# Design review: a minibinder for Wallemia mellicola thioredoxin

The target was thioredoxin from Wallemia mellicola.

Target sequence: MTEIVHVKDLEQFKTLVGSSKPTIVKAEAEWCGPCKMIAPIVKKLADATPQVQFISFDVDEASDIAEALSIRSMPTFFLYKSGEKIDQFSGATPPQVQAFVKKAAELVQ

Starting binder sequence: SLRELIEDALYAMMLAMEKAEDAEELNAFFRLWQEFFRAYEAGESDERILSILEEMRRRAGSPEARRYAEEAIEKFREYVELKRALNQ

Predicted complex (target, then binder):
């Protein structure tokens, strides 16, 4: 079962996304209904995709991360590898999230 | 667990969306997926929640989409059975 790491610290964030392992980042908030709705899907995808690292942060808890990433809507997903942002999208439609995770899995090497 | 069965149902509904034949069917499936989640979170009756899943099955235009809708129904029925067993 793959754990989704909840990050509050910008230094920890930078360390985790610096991994050679592809990393999916979810920006979320407690007041965000779509964030809660998609969370079970993200959990199932993470469990099915152990070769990809999954992390999340709450924009109110980690405002420095939110500012650094210029978060304008939620949820927003980012794909990182070796410290570089490869892609991002904002939305909570399950097929879009599935496709984004598949893209991350295709980067594994 | 009870929560895992609901998550499995939500996941099966997502797989049905992937197999939707056109945009109209996909949009209908997405609305039913949202409705299922909201009904479950609000504590609505098992019959109401099951009716949402039955509508997805009824609307499915392909054998693959219908099979995933049926998997969602199966997971929810397992949820109902487990919930009943835990109350005994």
């Amino acid at each position: 079962m793959t754990e989704i790491v909840h990050v509050k610290d910008l230094e920890q964030f930078k360390t985790l996304v610096g991994s050679s392992k592809p990393t999916i980042v979810k920006a979320e908030a407690e007041w965000c209904g779509p964030c809660k709705m998609i969370a079970p899907i993200v959990k199932k995808l993470a469990d099915a995709t152990p070769q990809v690292q999954f992390i999340s942060f709450d924009v109110d808890e980690a405002s420095d991360i939110a500012e650094a990433l210029s978060i304008r809507s939620m949820p927003t997903f980012f794909l990182y590898k070796s410290g570089e942002k490869i892609d991002q999208f904002s939305g909570a439609t399950p097929p879009q999230v599935q496709a984004f995770v598949k893209k991350a899995a295709e980067l594994v090497q | 667990s009870l929560r895992e069965l609901i998550e499995d149902a939500l996941y099966a509904m997502m797989l049905a969306m992937e197999k939707a034949e056109d945009a109209e069917e996909l949009n209908a499936f997405f609305r039913l997926w949202q409705e299922f989640f909201r009904a479950y979170e609000a504590g609505e009756s098992d019959e109401r929640i099951l009716s949402i899943l039955e509508e997805m099955r009824r609307r499915a235009g392909s054998p693959e989409a219908r099979r995933y809708a049926e998997e969602a129904i199966e997971k929810f029925r397992e949820y109902v059975e487990l919930k009943r067993a835990l109350n005994q």

No affinity was measured in the laboratory; every structure and binding outcome here is a computed prediction.

## 1. F37Y

The first mutant added a hydroxyl to F37, which lay in the binder's second helix against target K36 and M37. It was predicted to bind about as well as the starting design, which remained the reference. The tyrosine touched target M37 but no longer K36, while elsewhere binder E18 gained a hydrogen bond to target Q98. The site appeared to tolerate the more polar ring without any net benefit.

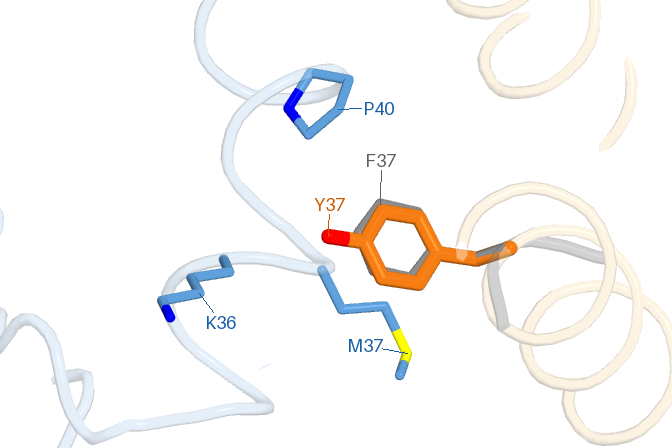
F37Y beside target K36, M37 and P40, with the old side chain in gray, the new one in orange and target residues in blue. These views use one predicted model apiece and draw its polar contacts as dashes; only those that persist from model to model count as bonds in the text.

## 2. E7Q

In the binder's first helix, E7 rested against target K43 and K44 and formed a salt bridge with K43. Replacing it with glutamine, similar in size but neutral, made predicted binding worse. The mutant could not be placed reliably on the target, so its contacts were unknown. Losing a negative charge beside two lysines was a plausible cause.

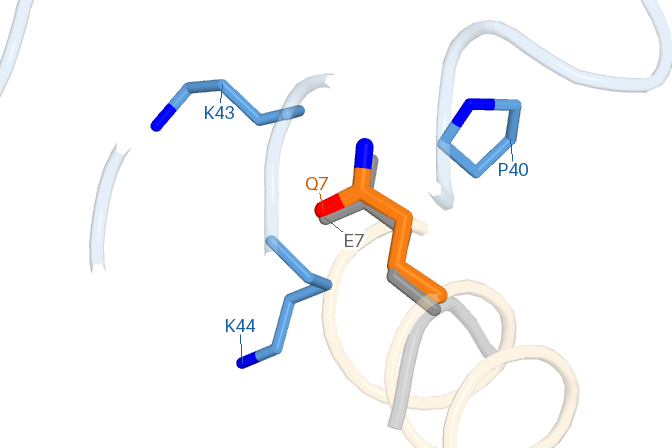
E7Q shown with target P40, K43 and K44.

## 3. M14Y

Binder M14, in the first helix, met target I41, P94 and Q98. With tyrosine in its place, the design was predicted to bind worse than the reference. No dependable bound arrangement emerged. Methionine can bend to follow an uneven surface, and a rigid ring may have been unable to fit the same space.

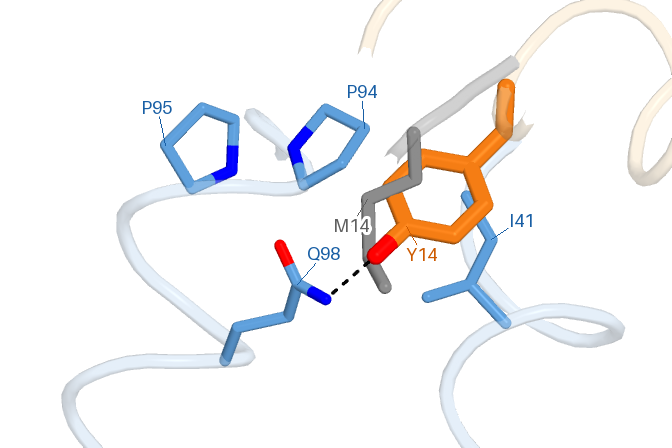
M14Y among target I41, P94, P95 and Q98.

## 4. F37V

This mutation exchanged the binder ring lying against target K36 and M37 for a small, branched valine. Predicted binding was worse, and the position of the binder on the target became uncertain. Valine probably could not cover the surface that phenylalanine reached, and its low preference for helices may have added to the cost.

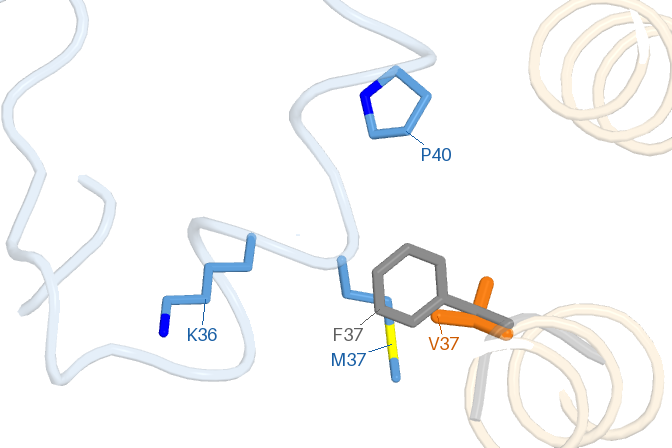
F37V with target K36, M37 and P40.

## 5. W33Y

W33, in the binder's second helix, contacted a hydrophobic patch formed by target M37, I38, I41 and P94. The tyrosine mutant was predicted to bind far better and became the reference.

Y33 gave up the contact with target I38, kept the others, and made a hydrogen bond to the backbone of target M37. Binder F30 also came into contact with M37. The smaller ring may have let this part of the helix settle more comfortably against the patch, although this mutant alone could not separate the effect of shape from that of the hydrogen bond.

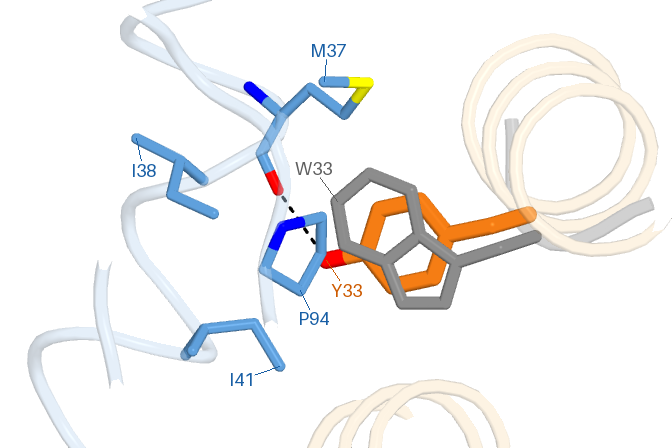
W33Y alongside target M37, I38, I41 and P94.

## 6. D8E

D8, in the binder's first helix, formed a salt bridge with target K44. Glutamate preserved the charge while adding a methylene group, and the mutant was predicted to bind worse than the W33Y reference. E8 made only glancing contact with the lysine. The salt bridge seemed to depend on where the carboxylate sat, with the shorter aspartate holding it at a more suitable distance.

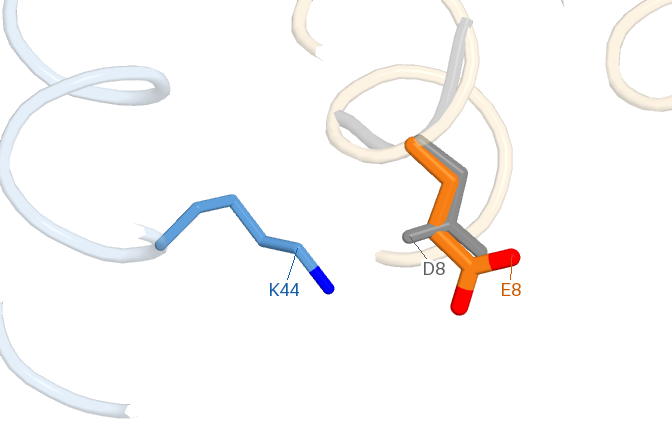
D8E next to target K44.

## 7. E18L

In the reference, E18 of the binder's first helix formed a hydrogen bond with target Q98. Leucine at this position gave far better predicted binding, and W33Y/E18L was carried forward as the reference.

L18 lay against both P95 and Q98 of the target. A hydrogen bond exposed to solvent often earns little, because water can satisfy either partner. Covering the proline ring and the nonpolar part of the glutamine with a hydrophobic side chain was probably worth more than the bond it replaced.

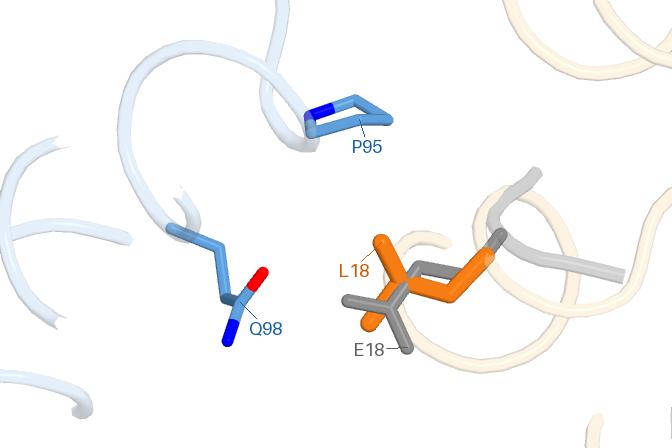
E18L with target P95 and Q98.

## 8. F37L

Leucine next replaced binder F37, which still contacted target K36 and M37. The mutant was predicted to bind far worse, and modelling yielded no trustworthy placement on the target. Leucine is hydrophobic and well suited to helices, so those properties were apparently insufficient here. Together with the valine and tyrosine results, this pointed to a need for a broad, flat ring.

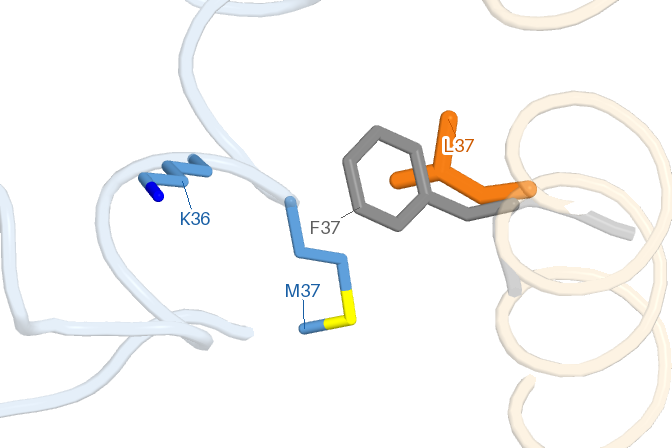
F37L beside target K36 and M37.

## 9. D8H

This mutation put histidine in place of binder D8, the salt-bridge partner of target K44. Predicted binding was far worse than for the reference. H8 made no consistent contact with the target. Histidine is mostly uncharged at neutral pH and would offer a lysine little attraction, which could explain why it fared badly at a site where even a longer acid had been costly.

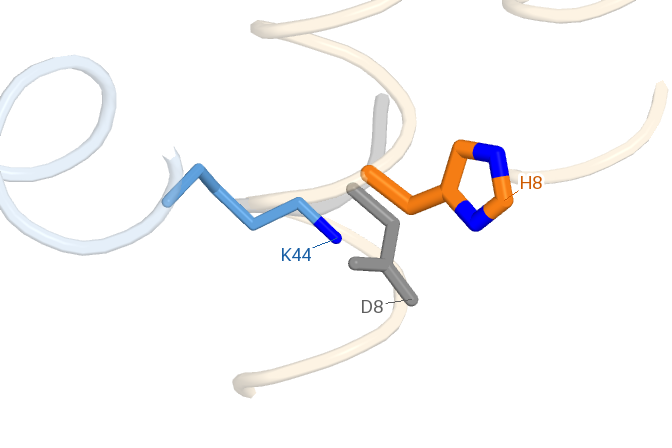
D8H shown with target K44.

## 10. Y33F

Binder Y33 touched target M37, I41 and P94 and was hydrogen-bonded to the M37 backbone. Removing its hydroxyl left predicted binding about the same, and the reference kept tyrosine.

F33 retained the same nonpolar contacts without the hydrogen bond. This suggested that the large gain from W33Y had come mainly from the size and shape of the ring, and that the new bond, conspicuous as it was, had added little overall.

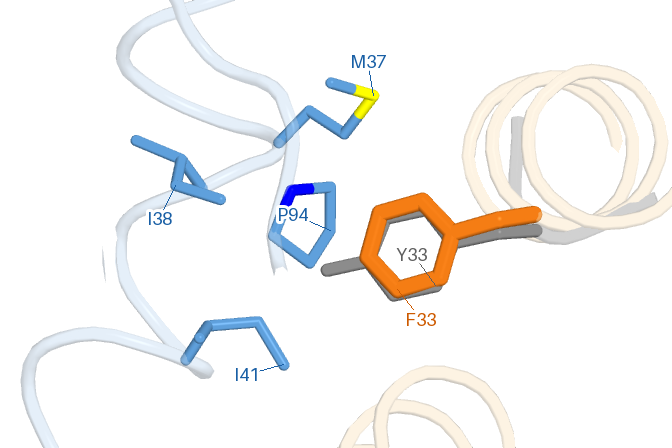
Y33F among target M37, I38, I41 and P94.

## 11. L10Y

L10, in the binder's first helix, sat against target P40. The tyrosine mutant was predicted to bind better, making L10Y/E18L/W33Y the reference.

Y10 still contacted target P40. Nearby, binder E7 lost its salt bridge with target K43 and gained packing against K44. Aromatic rings often stack favorably on proline, so a better match to P40 was a reasonable explanation, although the identity of the contact partner had not changed.

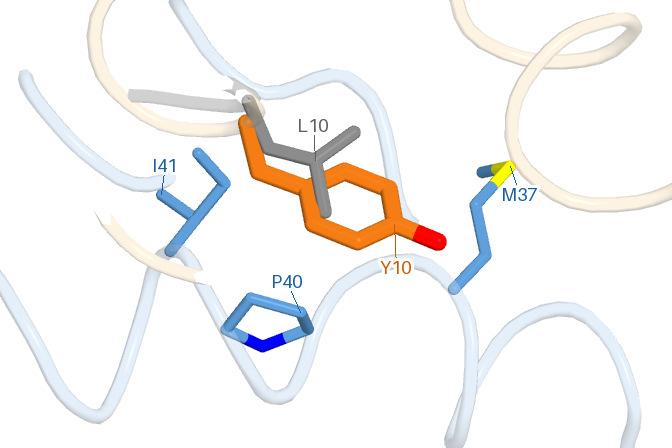
L10Y with target M37, P40 and I41.

## 12. L18F

Phenylalanine was substituted for binder L18, which covered target P95 and Q98. This mutant was predicted to bind far worse than the reference. F18 reached the same target residues, but binder Y11, further along the first helix, lost contact with target L45. The bulkier side chain may have shifted the helix, disturbing the fit at a distance while appearing acceptable locally.

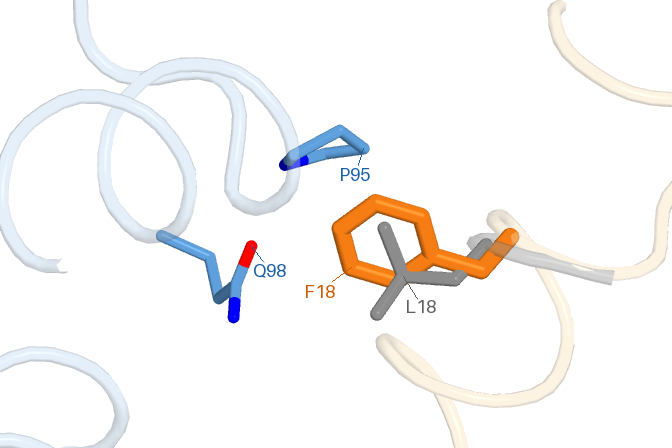
L18F alongside target P95 and Q98.

## 13. Y10F

This mutation removed the hydroxyl from binder Y10, the residue lying against target P40. Predicted binding was essentially unchanged, so Y10 stayed in the reference. F10 maintained the proline contact. The advantage over leucine therefore seemed to belong to the aromatic ring, with the hydroxyl dispensable, much as it had been at binder position 33.

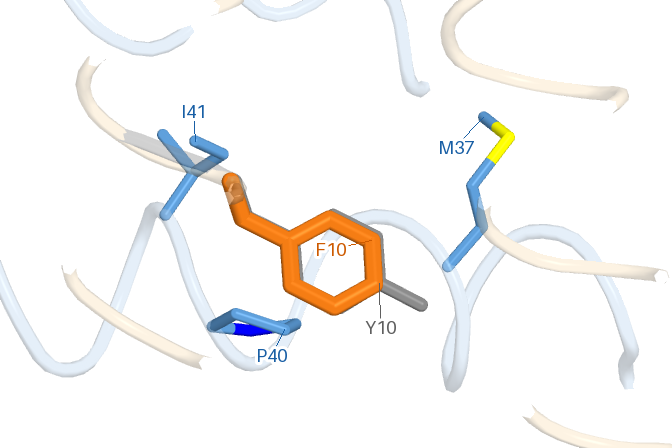
Y10F beside target M37, P40 and I41.

## 14. M14L

Binder M14, in contact with target I41, P94 and Q98, was changed to leucine, which has a similar volume but branches. The design was predicted to bind far worse.

L14 kept those partners and added target P95, yet binder Y11 again lost contact with target L45. Touching more residues evidently did not ensure a better fit. Both leucine and tyrosine had fared poorly here, suggesting that the slim, flexible methionine allowed the helix to seat in a way that they did not.

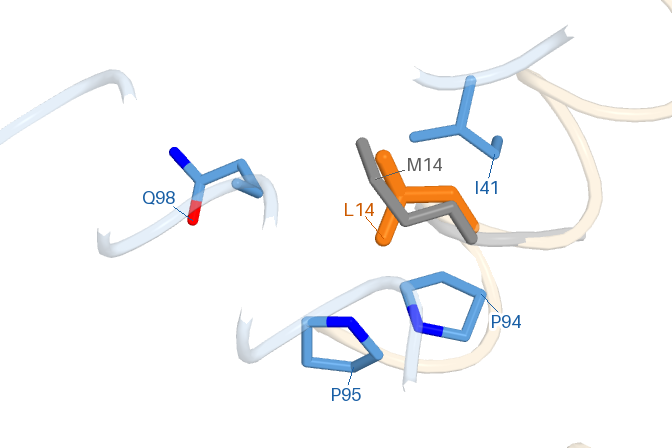
M14L among target I41, P94, P95 and Q98.

## 15. F37M

In the current reference, binder F37 touched target G33 as well as K36 and M37. Methionine in its place made predicted binding far worse. The mutant had no reliable bound structure from which to read contacts. A long, flexible hydrophobic chain apparently could not stand in for the ring, in keeping with the valine and leucine results.

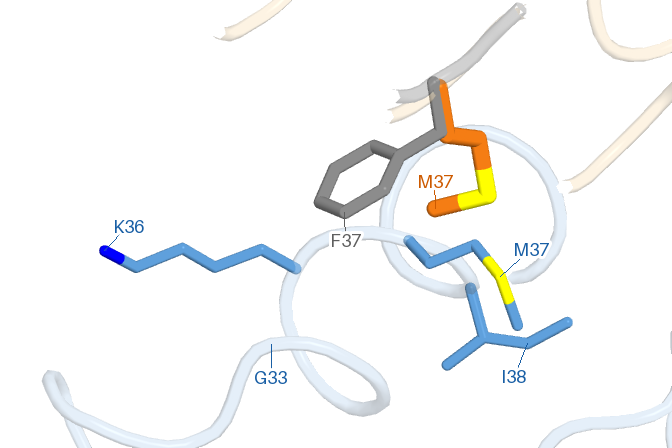
F37M laid onto the reference's pose, with target G33, K36, M37 and I38.

## 16. E7D

Binder E7, by now resting against target P40, K43 and K44 without a salt bridge, was shortened to aspartate. The mutant was predicted to bind about as well as the reference, which was retained. D7 contacted target P40 and K44 but no longer K43. Set beside E7Q, this suggested that negative charge near the lysines mattered more than length, although the two mutations were made in different backgrounds.

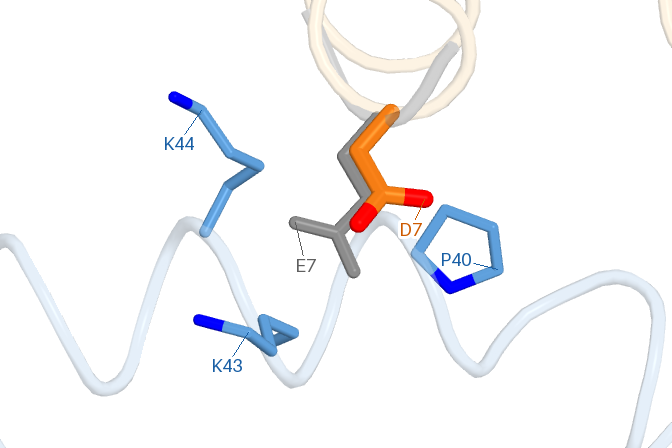
E7D shown with target P40, K43 and K44.

## The best design

The best design was L10Y/E18L/W33Y. It was predicted to bind far better than the starting binder, and its interface was modelled with confidence.

Final binder sequence: SLRELIEDAYYAMMLAMLKAEDAEELNAFFRLYQEFFRAYEAGESDERILSILEEMRRRAGSPEARRYAEEAIEKFREYVELKRALNQ

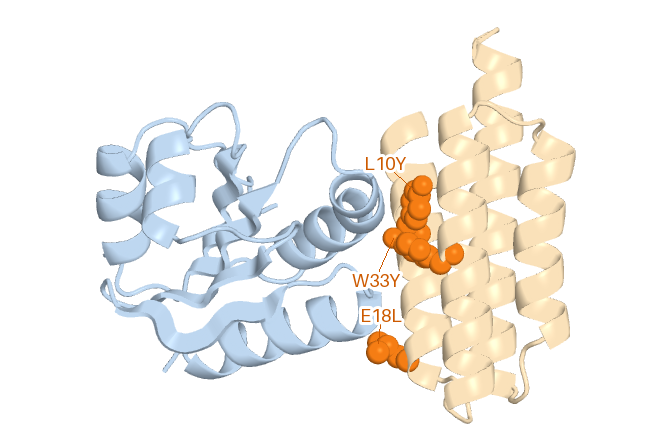
The whole final complex, with the target in pale blue, the binder in pale orange and the side chains changed by L10Y/E18L/W33Y as orange spheres.

## What this target wants from a binder

The predictions favored single aromatic rings at binder positions 10, 33 and 37. Position 10 faced target P40, position 33 covered target M37, I41 and P94, and position 37 lay against target G33, K36 and M37. Phenylalanine and tyrosine performed similarly at each.

Around target P94, P95 and Q98, the predictions favored nonpolar side chains of particular shapes, namely methionine at binder position 14 and leucine at 18. Near target K43 and K44 they favored acids, with aspartate at binder position 8 for the K44 salt bridge and either aspartate or glutamate at 7. Binder Y11, M17, F30 and Q34 also lined the interface, but they were never mutated, so their preferences remained unknown.

The predictions argued against leucine at binder position 10, tryptophan at 33, glutamate at 18, non-aromatic residues at 37, loss of charge at 7 or 8, and a longer acid at 8. They also disfavored tyrosine or leucine at 14 and phenylalanine at 18. The last two kept their local contacts while binder Y11 parted from target L45, so mutations in this region were best judged by the fit of the whole helix.